# Fitting a nanobody to the helices of a copper-binding protein

A glutamate sits amid leucine, alanine and valine on the surface of a four-helix bundle copper-binding protein from Niabella. Its carboxylate offers a partner for hydrogen bonds on an otherwise rather greasy stretch of helix. This protein is the target, and the binder is a 117-residue nanobody. All structures and binding effects described here are inferred by computation, not measured.

Target sequence, possibly a single domain: METFGNRMAELLNRCAAVCDHCAAACLKEKEVELLAACIEADMACAAVCRTTALLLELGIGEQNALLLCAEVCKHCADECNKHEHDHCRACTEICNECAVECGQSAVA

Starting nanobody: QVQLQESGGGLVQAGGSLRLSCKASGIISSDSMMTWYRQAPGKERELVALITSSDEPNTVDSVKGRFTISRDNVQNTVYLEMNNLKPEDTAVYYCNAISVRRFGKYWGQGTQVTVSS

A model of the two together, with the target as the first chain:
């Protein structure tokens, strides 16, 4: 039987991986300077998502971690949404999902 | 400097309604998650409601259907509409902002809500 924490941790780790991929892909684009804000958001989002997933597994500080994660993921989605690259679109999609799920989980 | 000012608290009988306001100085409301917390005497501060930077509201189960959070980004103000109030809702209510861009968590001074039976 899957628990709430297991599903959320899986989503968070998937989001972190997509954000890392997006940052790496952005660094390879010709106009990389236009992607600087997106890269920074990707790196921050990946770090916060992984940390949140760990804290959920440990049962420590979950509410505060989820609140921060929701905001960081939304910021990342908004930055990535400014760009048409496939990796930016993929990051936008999962970060929006993650932001919603984190906010809902913080109040649960 | 970010400052949050809560207002709208007061004394109300059970079953009554209040609307709390949180006025934010600066332009933090539209780019931040805004939250309401409450603290009853002798208890720890607890989350009550949040509204994301994309205006998605969430409330804890104990107040779901009774409390509604909303935001007016023009006025830089967040509201907590509290209906069907119960004595257990008695607390100091605090507004809070979490901002990635300002890298901080900001608190107001609180507003007292007292619900008599």
């Amino acid at each position: 039987m899957e628990t709430f924490g297991n599903r959320m941790a899986e989503l968070l780790n998937r989001c972190a991986a997509v954000c890392d991929h997006c940052a790496a892909a952005c660094l390879k684009e010709k106009e990389v300077e236009l992607l600087a804000a997106c890269i920074e958001a990707d790196m921050a989002c990946a770090a916060v998502c992984r940390t949140t997933a760990l804290l959920l597994e440990l049962g420590i500080g979950e509410q505060n971690a989820l609140l921060l994660c929701a905001e960081v993921c939304k910021h990342c989605a908004d930055e990535c949404n400014k760009h048409e690259h496939d990796h930016c679109r993929a990051c936008t999609e999962i970060c929006n999902e993650c932001a919603v799920e984190c906010g809902q989980s913080a109040v649960a | 400097q970010v400052q949050l000012q809560e207002s709208g608290g007061g004394l109300v009988q059970a079953g009554g309604s209040l609307r709390l306001s949180c006025k934010a100085s600066g332009i933090i409301s539209s780019d931040s998650m805004m939250t309401w917390y409450r603290q009853a005497p002798g208890k720890e501060r607890e989350l009550v409601a949040l509204i994301t930077s994309s205006d998605e509201p969430n409330t804890v189960d104990s107040v779901k259907g009774r409390f509604t959070i909303s935001r007016d980004n023009v006025q830089n103000t967040v509201y907590l509409e509290m209906n069907n109030l119960k004595p257990e809702d008695t607390a100091v209510y605090y507004c809070n902002a979490i901002s990635v861009r300002r890298f901080g968590k900001y608190w107001g001074q609180g507003t007292q809500v007292t619900v008599s039976s």

Numbering is sequential along each chain, without an antibody scheme. The glutamate is target Glu71, which initially hydrogen-bonds to the backbone of binder Met33 in CDR1. CDR2 lies against target Lys74, Gln104 and Val107, while CDR3 reaches target Asn64, Leu67, Glu71, Val72 and His75. Every mutation is in the binder, and each candidate is made from and compared with the template, the best design so far.

## 1. S53N

Ser53 in CDR2 grazes target Glu71 and Lys74. With asparagine there, the candidate underperforms in silico. No reliable pose emerges, but the longer amide may fit poorly where a small hydroxyl sits.

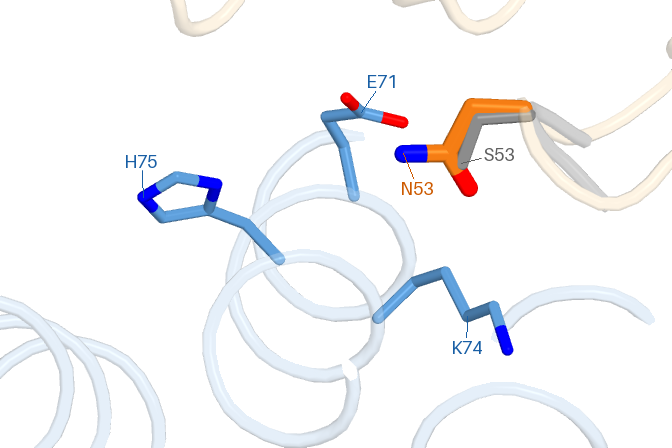
S53N laid onto the template's pose near target Glu71, Lys74 and His75, with the old side chain gray, the new one orange and target residues blue. These views use one predicted model apiece and draw its polar contacts as dashes; the text counts only contacts that most of the models share.

## 2. N58F

Asn58 in CDR2 rests against target Gln104 and Val107. The phenylalanine candidate is inferior by the score and cannot be placed with confidence. A ring could suit the valine, but these surroundings apparently do not accommodate it.

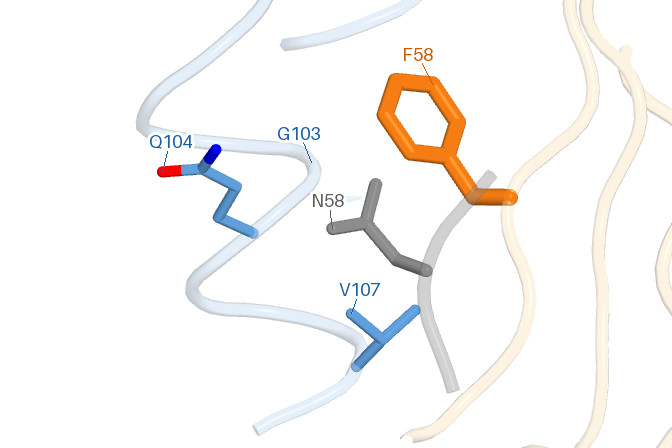
N58F with target Gly103, Gln104 and Val107.

## 3. S54M

Ser54, also in CDR2, lies against target Lys74. Methionine underperforms it in silico, and the complex becomes uncertain. A long, nonpolar chain may be awkward so close to the lysine's charge.

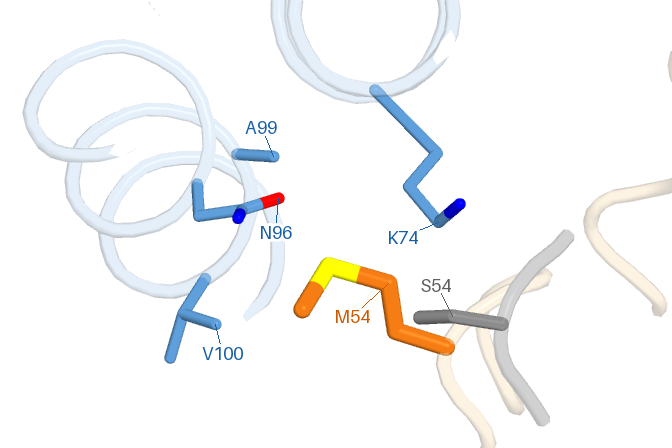
S54M with target Lys74, Ala99 and Val100.

## 4. S54T

Threonine keeps the hydroxyl of Ser54 beside target Lys74 and adds a methyl group. By the score, the candidate is inferior. It too lacks a dependable pose, suggesting that even modest bulk or branching troubles this part of the loop.

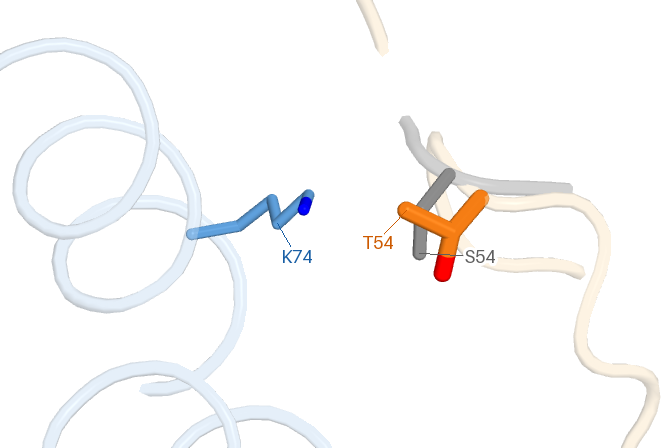
S54T beside target Lys74.

## 5. D31N/E56V

Asp31 in CDR1 brushes target Glu71, and Glu56 in CDR2 lightly touches target Val100 and Gln104. Replacing both acids gives a candidate that underperforms in silico. With two mutations and no trustworthy pose, neither can be singled out as the cause.

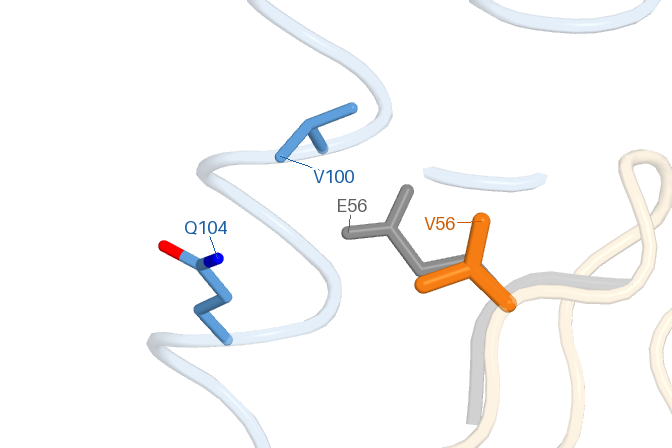
E56V laid onto the template's pose near target Val100 and Gln104.

## 6. M33Y

Met33 leans on target Leu67 while its backbone bonds to target Glu71. Tyrosine proves inferior by the score, leaving the binding arrangement unresolved. Its rigid ring probably needs more room than the helix allows.

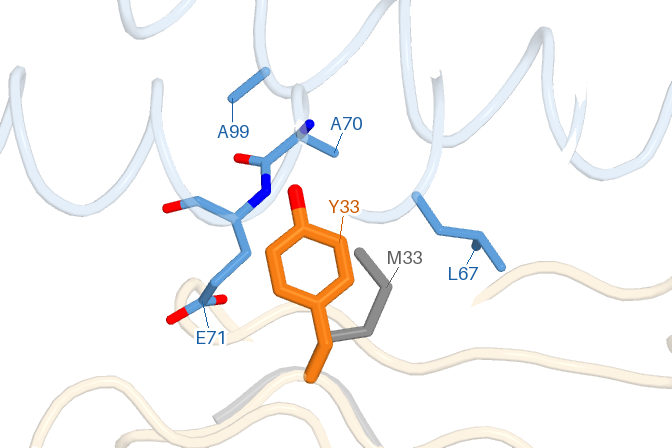
M33Y laid onto the template's pose near target Leu67, Ala70 and Glu71.

## 7. N58Y

Tyrosine replaces Asn58, the neighbor of target Gln104 and Val107. The candidate underperforms in silico and yields no convincing complex. Both aromatics fare alike on this template, so the ring is a likelier obstacle than the hydroxyl.

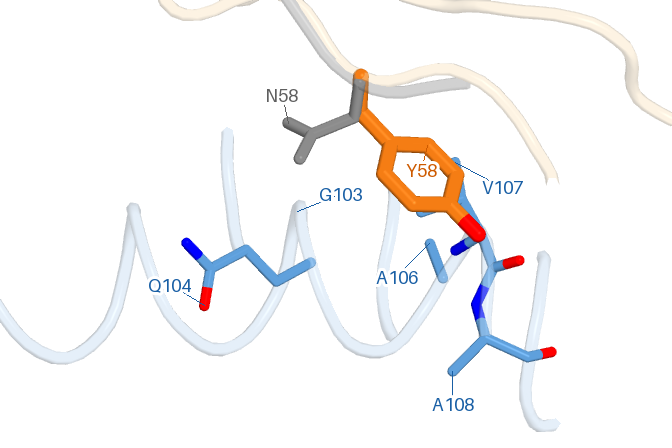
N58Y laid onto the template's pose near target Gly103, Gln104 and Val107.

## 8. T52L

Thr52 in CDR2 makes no consistent contact with the target. The leucine candidate is superior by the score and becomes the template.

Leu52 just reaches target Ala70, Ala99 and Val100, a nonpolar patch that plausibly suits its longer hydrocarbon side chain. Meanwhile, binder Ile98 leaves target Leu67, and binder Lys105 loses its hydrogen bond to target Asn64. The light new contacts explain the gain only in part.

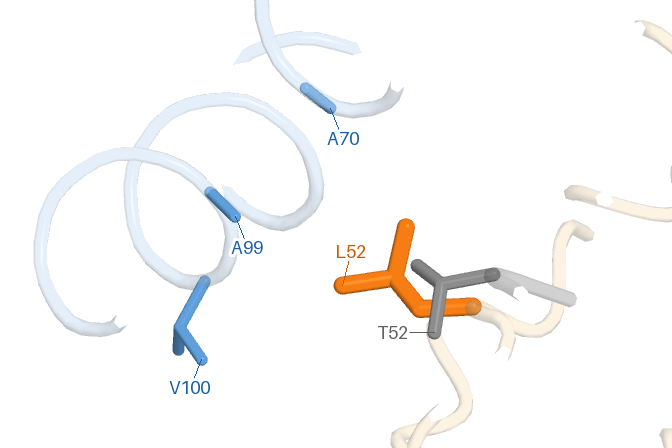
T52L with target Ala70, Ala99 and Val100.

## 9. N58R

In the Leu52 template, Asn58 still meets target Gln104 and Val107. Arginine is far inferior by the score, and no clear pose is found. Neither target residue offers a countercharge, which may make the guanidinium group costly to bury.

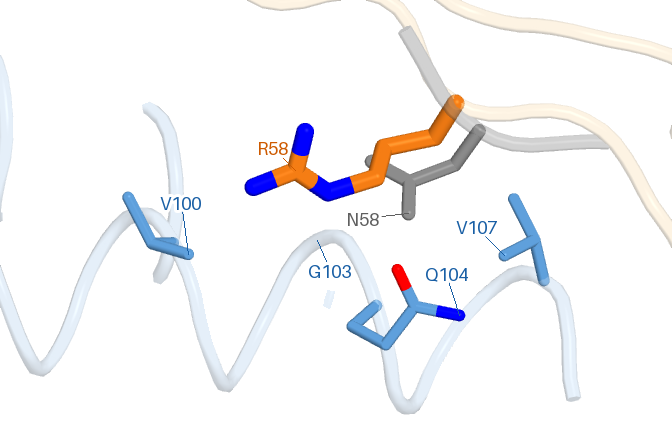
N58R with target Val100, Gly103, Gln104 and Val107.

## 10. S53Y

Ser53 now makes only glancing contact with target Lys74. Tyrosine underperforms it by a wide margin in silico. The pose is uncertain, though this result and the asparagine one both suggest little room beyond serine.

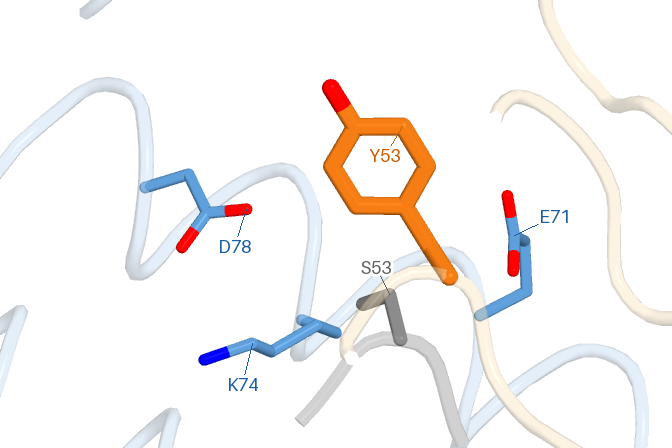
S53Y with target Glu71, Lys74 and Asp78.

## 11. N58G

Glycine removes the side chain that Asn58 sets against target Gln104 and Val107. By the score, the candidate is about level with the template, which is retained. Gly58 only skims those residues, but the backbone of binder Pro57 gains a hydrogen bond to target Gln104. That bond may offset the lost packing, or the asparagine may simply contribute little.

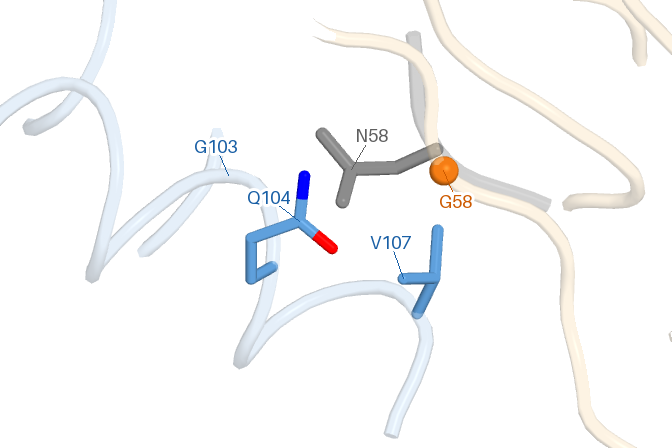
N58G with target Gly103, Gln104 and Val107.

## 12. L52F

Leu52 sits lightly on target Ala70, Ala99 and Val100. With phenylalanine, the candidate underperforms sharply in silico and has no well-defined pose. Both side chains are hydrophobic, so size or shape is the likely difficulty.

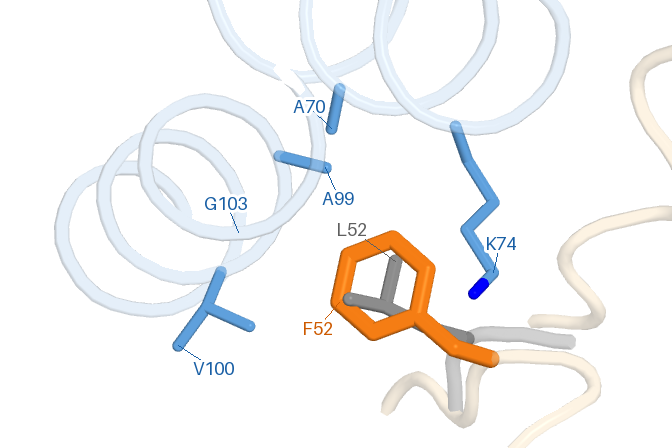
L52F with target Ala70, Lys74, Ala99 and Val100.

## 13. M33G

In the current template, Met33 presses against target Leu67 and Glu71. The glycine candidate outperforms it in silico and is carried forward.

The backbone of Gly33 hydrogen-bonds to target Glu71, as does that of binder Ser53. Binder Leu52 settles onto target Ala70 and binder Ile98 returns to target Leu67, although binder Glu56 loses contact with target Val100. Removing the methionine side chain probably lets the loops seat more closely, bringing their backbone NH groups to the carboxylate.

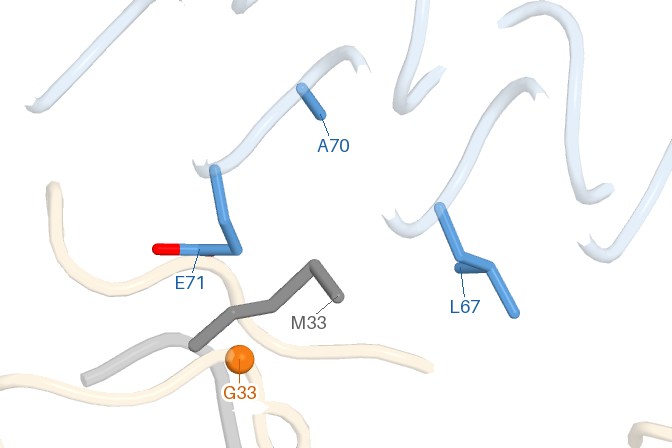
M33G with target Leu67, Ala70 and Glu71.

## 14. S32L

Ser32 in CDR1 is in marginal contact with target Glu71. Leucine here is inferior by the score. It touches the glutamate just as faintly, so the contacts do not explain the decline. A nonpolar group may gain little beside a carboxylate.

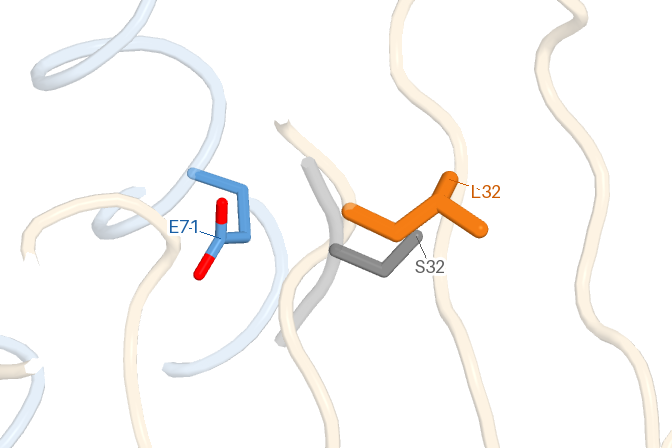
S32L beside target Glu71.

## 15. L52F

Phenylalanine is tried in the Gly33 template, where Leu52 rests on target Ala70. The candidate is far inferior by the score.

This time a pose is available: Phe52 lies against target Ala70, Glu71 and Gly103, while binder Ser53 loses its backbone hydrogen bond to target Glu71. The ring seems to win extra contact at the expense of the loop's polar fit.

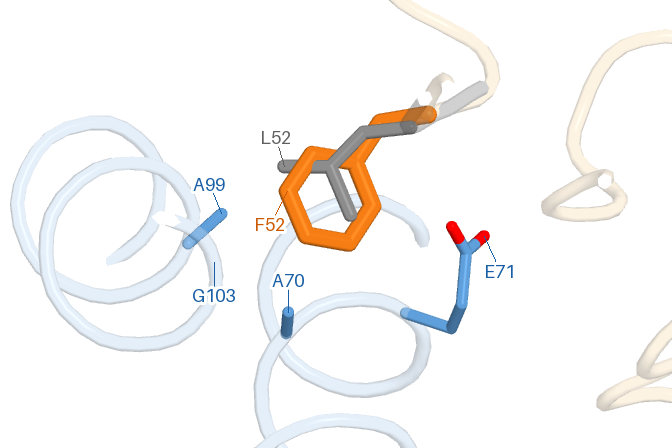
L52F with target Ala70, Glu71, Ala99 and Gly103.

## 16. L52Y

Tyrosine takes the place of Leu52 over target Ala70. In silico it underperforms heavily, and no credible pose is obtained. Together with the phenylalanine results, this suggests a space that suits leucine but is too tight for a ring.

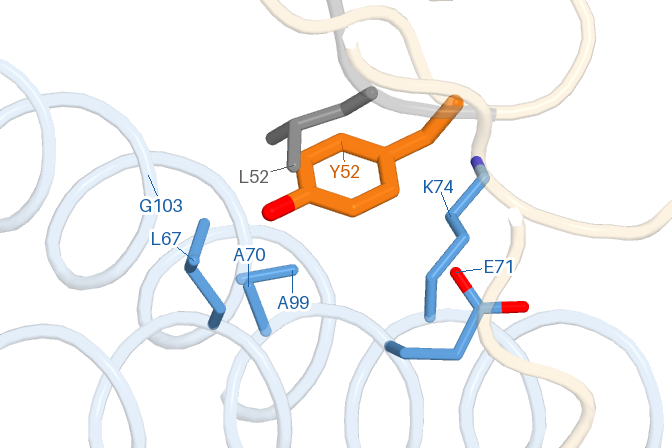
L52Y with target Leu67, Ala70, Glu71 and Ala99.

## 17. G33R

Gly33 bonds to target Glu71 through its backbone. The arginine candidate is far inferior by the score, with an unresolved pose. Although arginine could in principle pair with the glutamate, its bulk probably prevents the close approach that glycine permits.

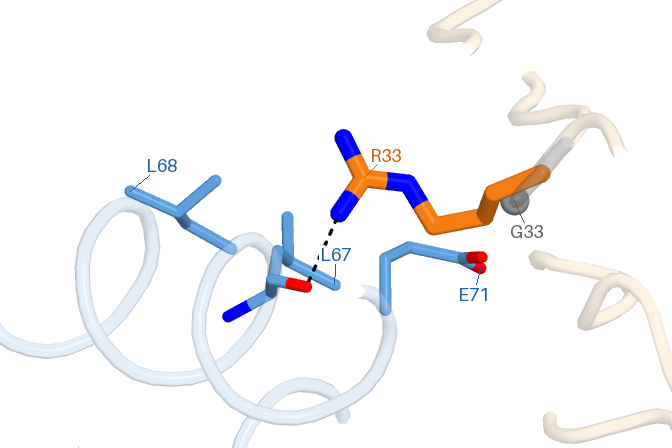
G33R with target Leu67, Leu68 and Glu71.

## 18. N58F

Asn58 remains against target Gln104 and Val107, and phenylalanine now replaces it in a template carrying M33G/T52L. This candidate outperforms the template in silico and succeeds it.

Phe58 covers target Gly103, Gln104 and Val107. Lacking a side chain, the glycine leaves a flat patch of helix where a ring can lie. Binder Ile98 also gains target Leu68, while binder Leu50 loses target Val107. The same mutation was unfavorable in candidate 2, so one or both intervening changes probably position the loop to use the ring.

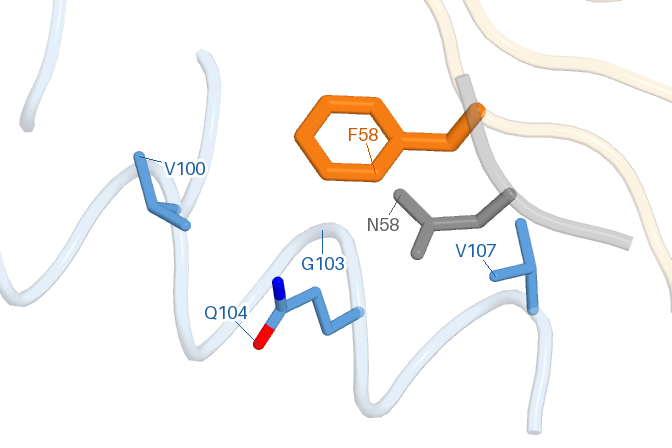
N58F with target Val100, Gly103, Gln104 and Val107.

## 19. S54G/P57A

Ser54 lies on target Lys74, whereas Pro57, also in CDR2, has no lasting target contact. The double mutant is superior by the score, and both mutations are kept.

Gly54 merely brushes the lysine, and Ala57 still makes no steady contact. Their neighbors gain instead: binder Leu52 and Glu56 both pack against target Lys74, and Glu56 forms a salt bridge with it. Glycine and the loss of proline each loosen the backbone, perhaps letting CDR2 mold around the lysine. Neither mutation is tested alone, so the credit belongs to the pair.

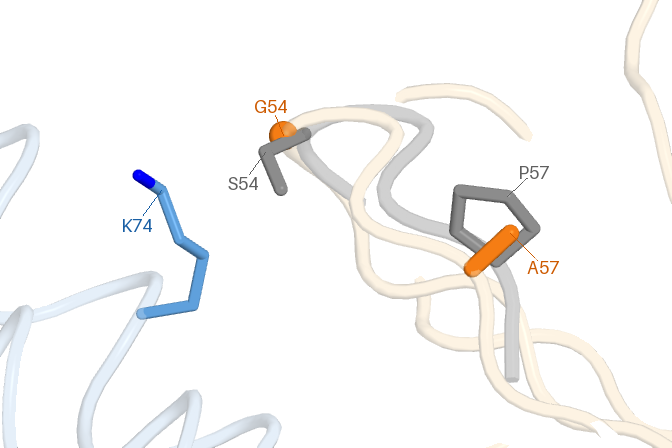
S54G/P57A near target Lys74.

## The final design and what the target asks of it

Candidate 19 is the best overall, carrying M33G/T52L/S54G/P57A/N58F. It is far superior to the starting nanobody by the score, and its interface is predicted with confidence.

Final nanobody: QVQLQESGGGLVQAGGSLRLSCKASGIISSDSGMTWYRQAPGKERELVALILSGDEAFTVDSVKGRFTISRDNVQNTVYLEMNNLKPEDTAVYYCNAISVRRFGKYWGQGTQVTVSS

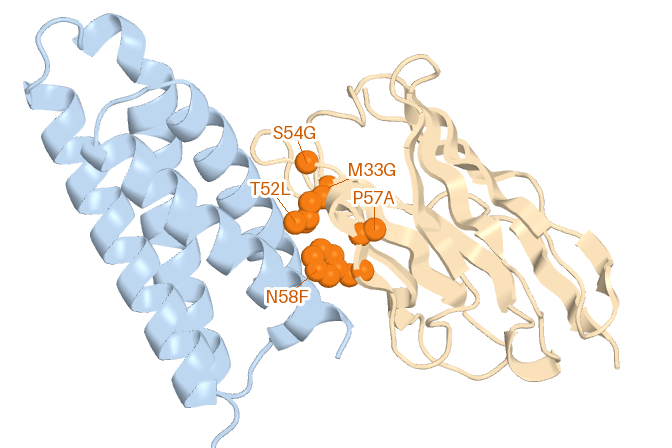
The whole final complex, with the target pale blue, the binder pale orange and side chains that differ from the start as orange spheres.

The predictions favor a close approach to target Glu71. Binder Gly33 bonds to it through the backbone, and binder Ser53 through both backbone and side chain. Around this center, binder position 52 prefers leucine, which lies against target Ala70, Glu71, Lys74 and Ala99. Position 58 benefits from phenylalanine over target Val100, Gly103, Gln104 and Val107, though this is seen only with Gly33 and Leu52 in place. A pliable CDR2 with Gly54 and Ala57 appears to help its Glu56 reach target Lys74.

Unchanged residues complete the modelled interface. In CDR3, Ile98 covers target Leu67 and Leu68, and the binder's own Val100 meets target Val72 and His75. Binder Leu47, Leu50 and Val60 add nonpolar contact with target Leu67 or Val107. Binder Arg101 forms a salt bridge with target Glu40, and binder Lys105 hydrogen-bonds to target Asn64.

The predictions disfavor large side chains at binder position 33, enlargement of serine at 32, 53 or 54, aromatic rings at 52 and arginine at 58. They favor small residues where the loops approach the glutamate, with hydrophobic side chains sized to the helix surface around it.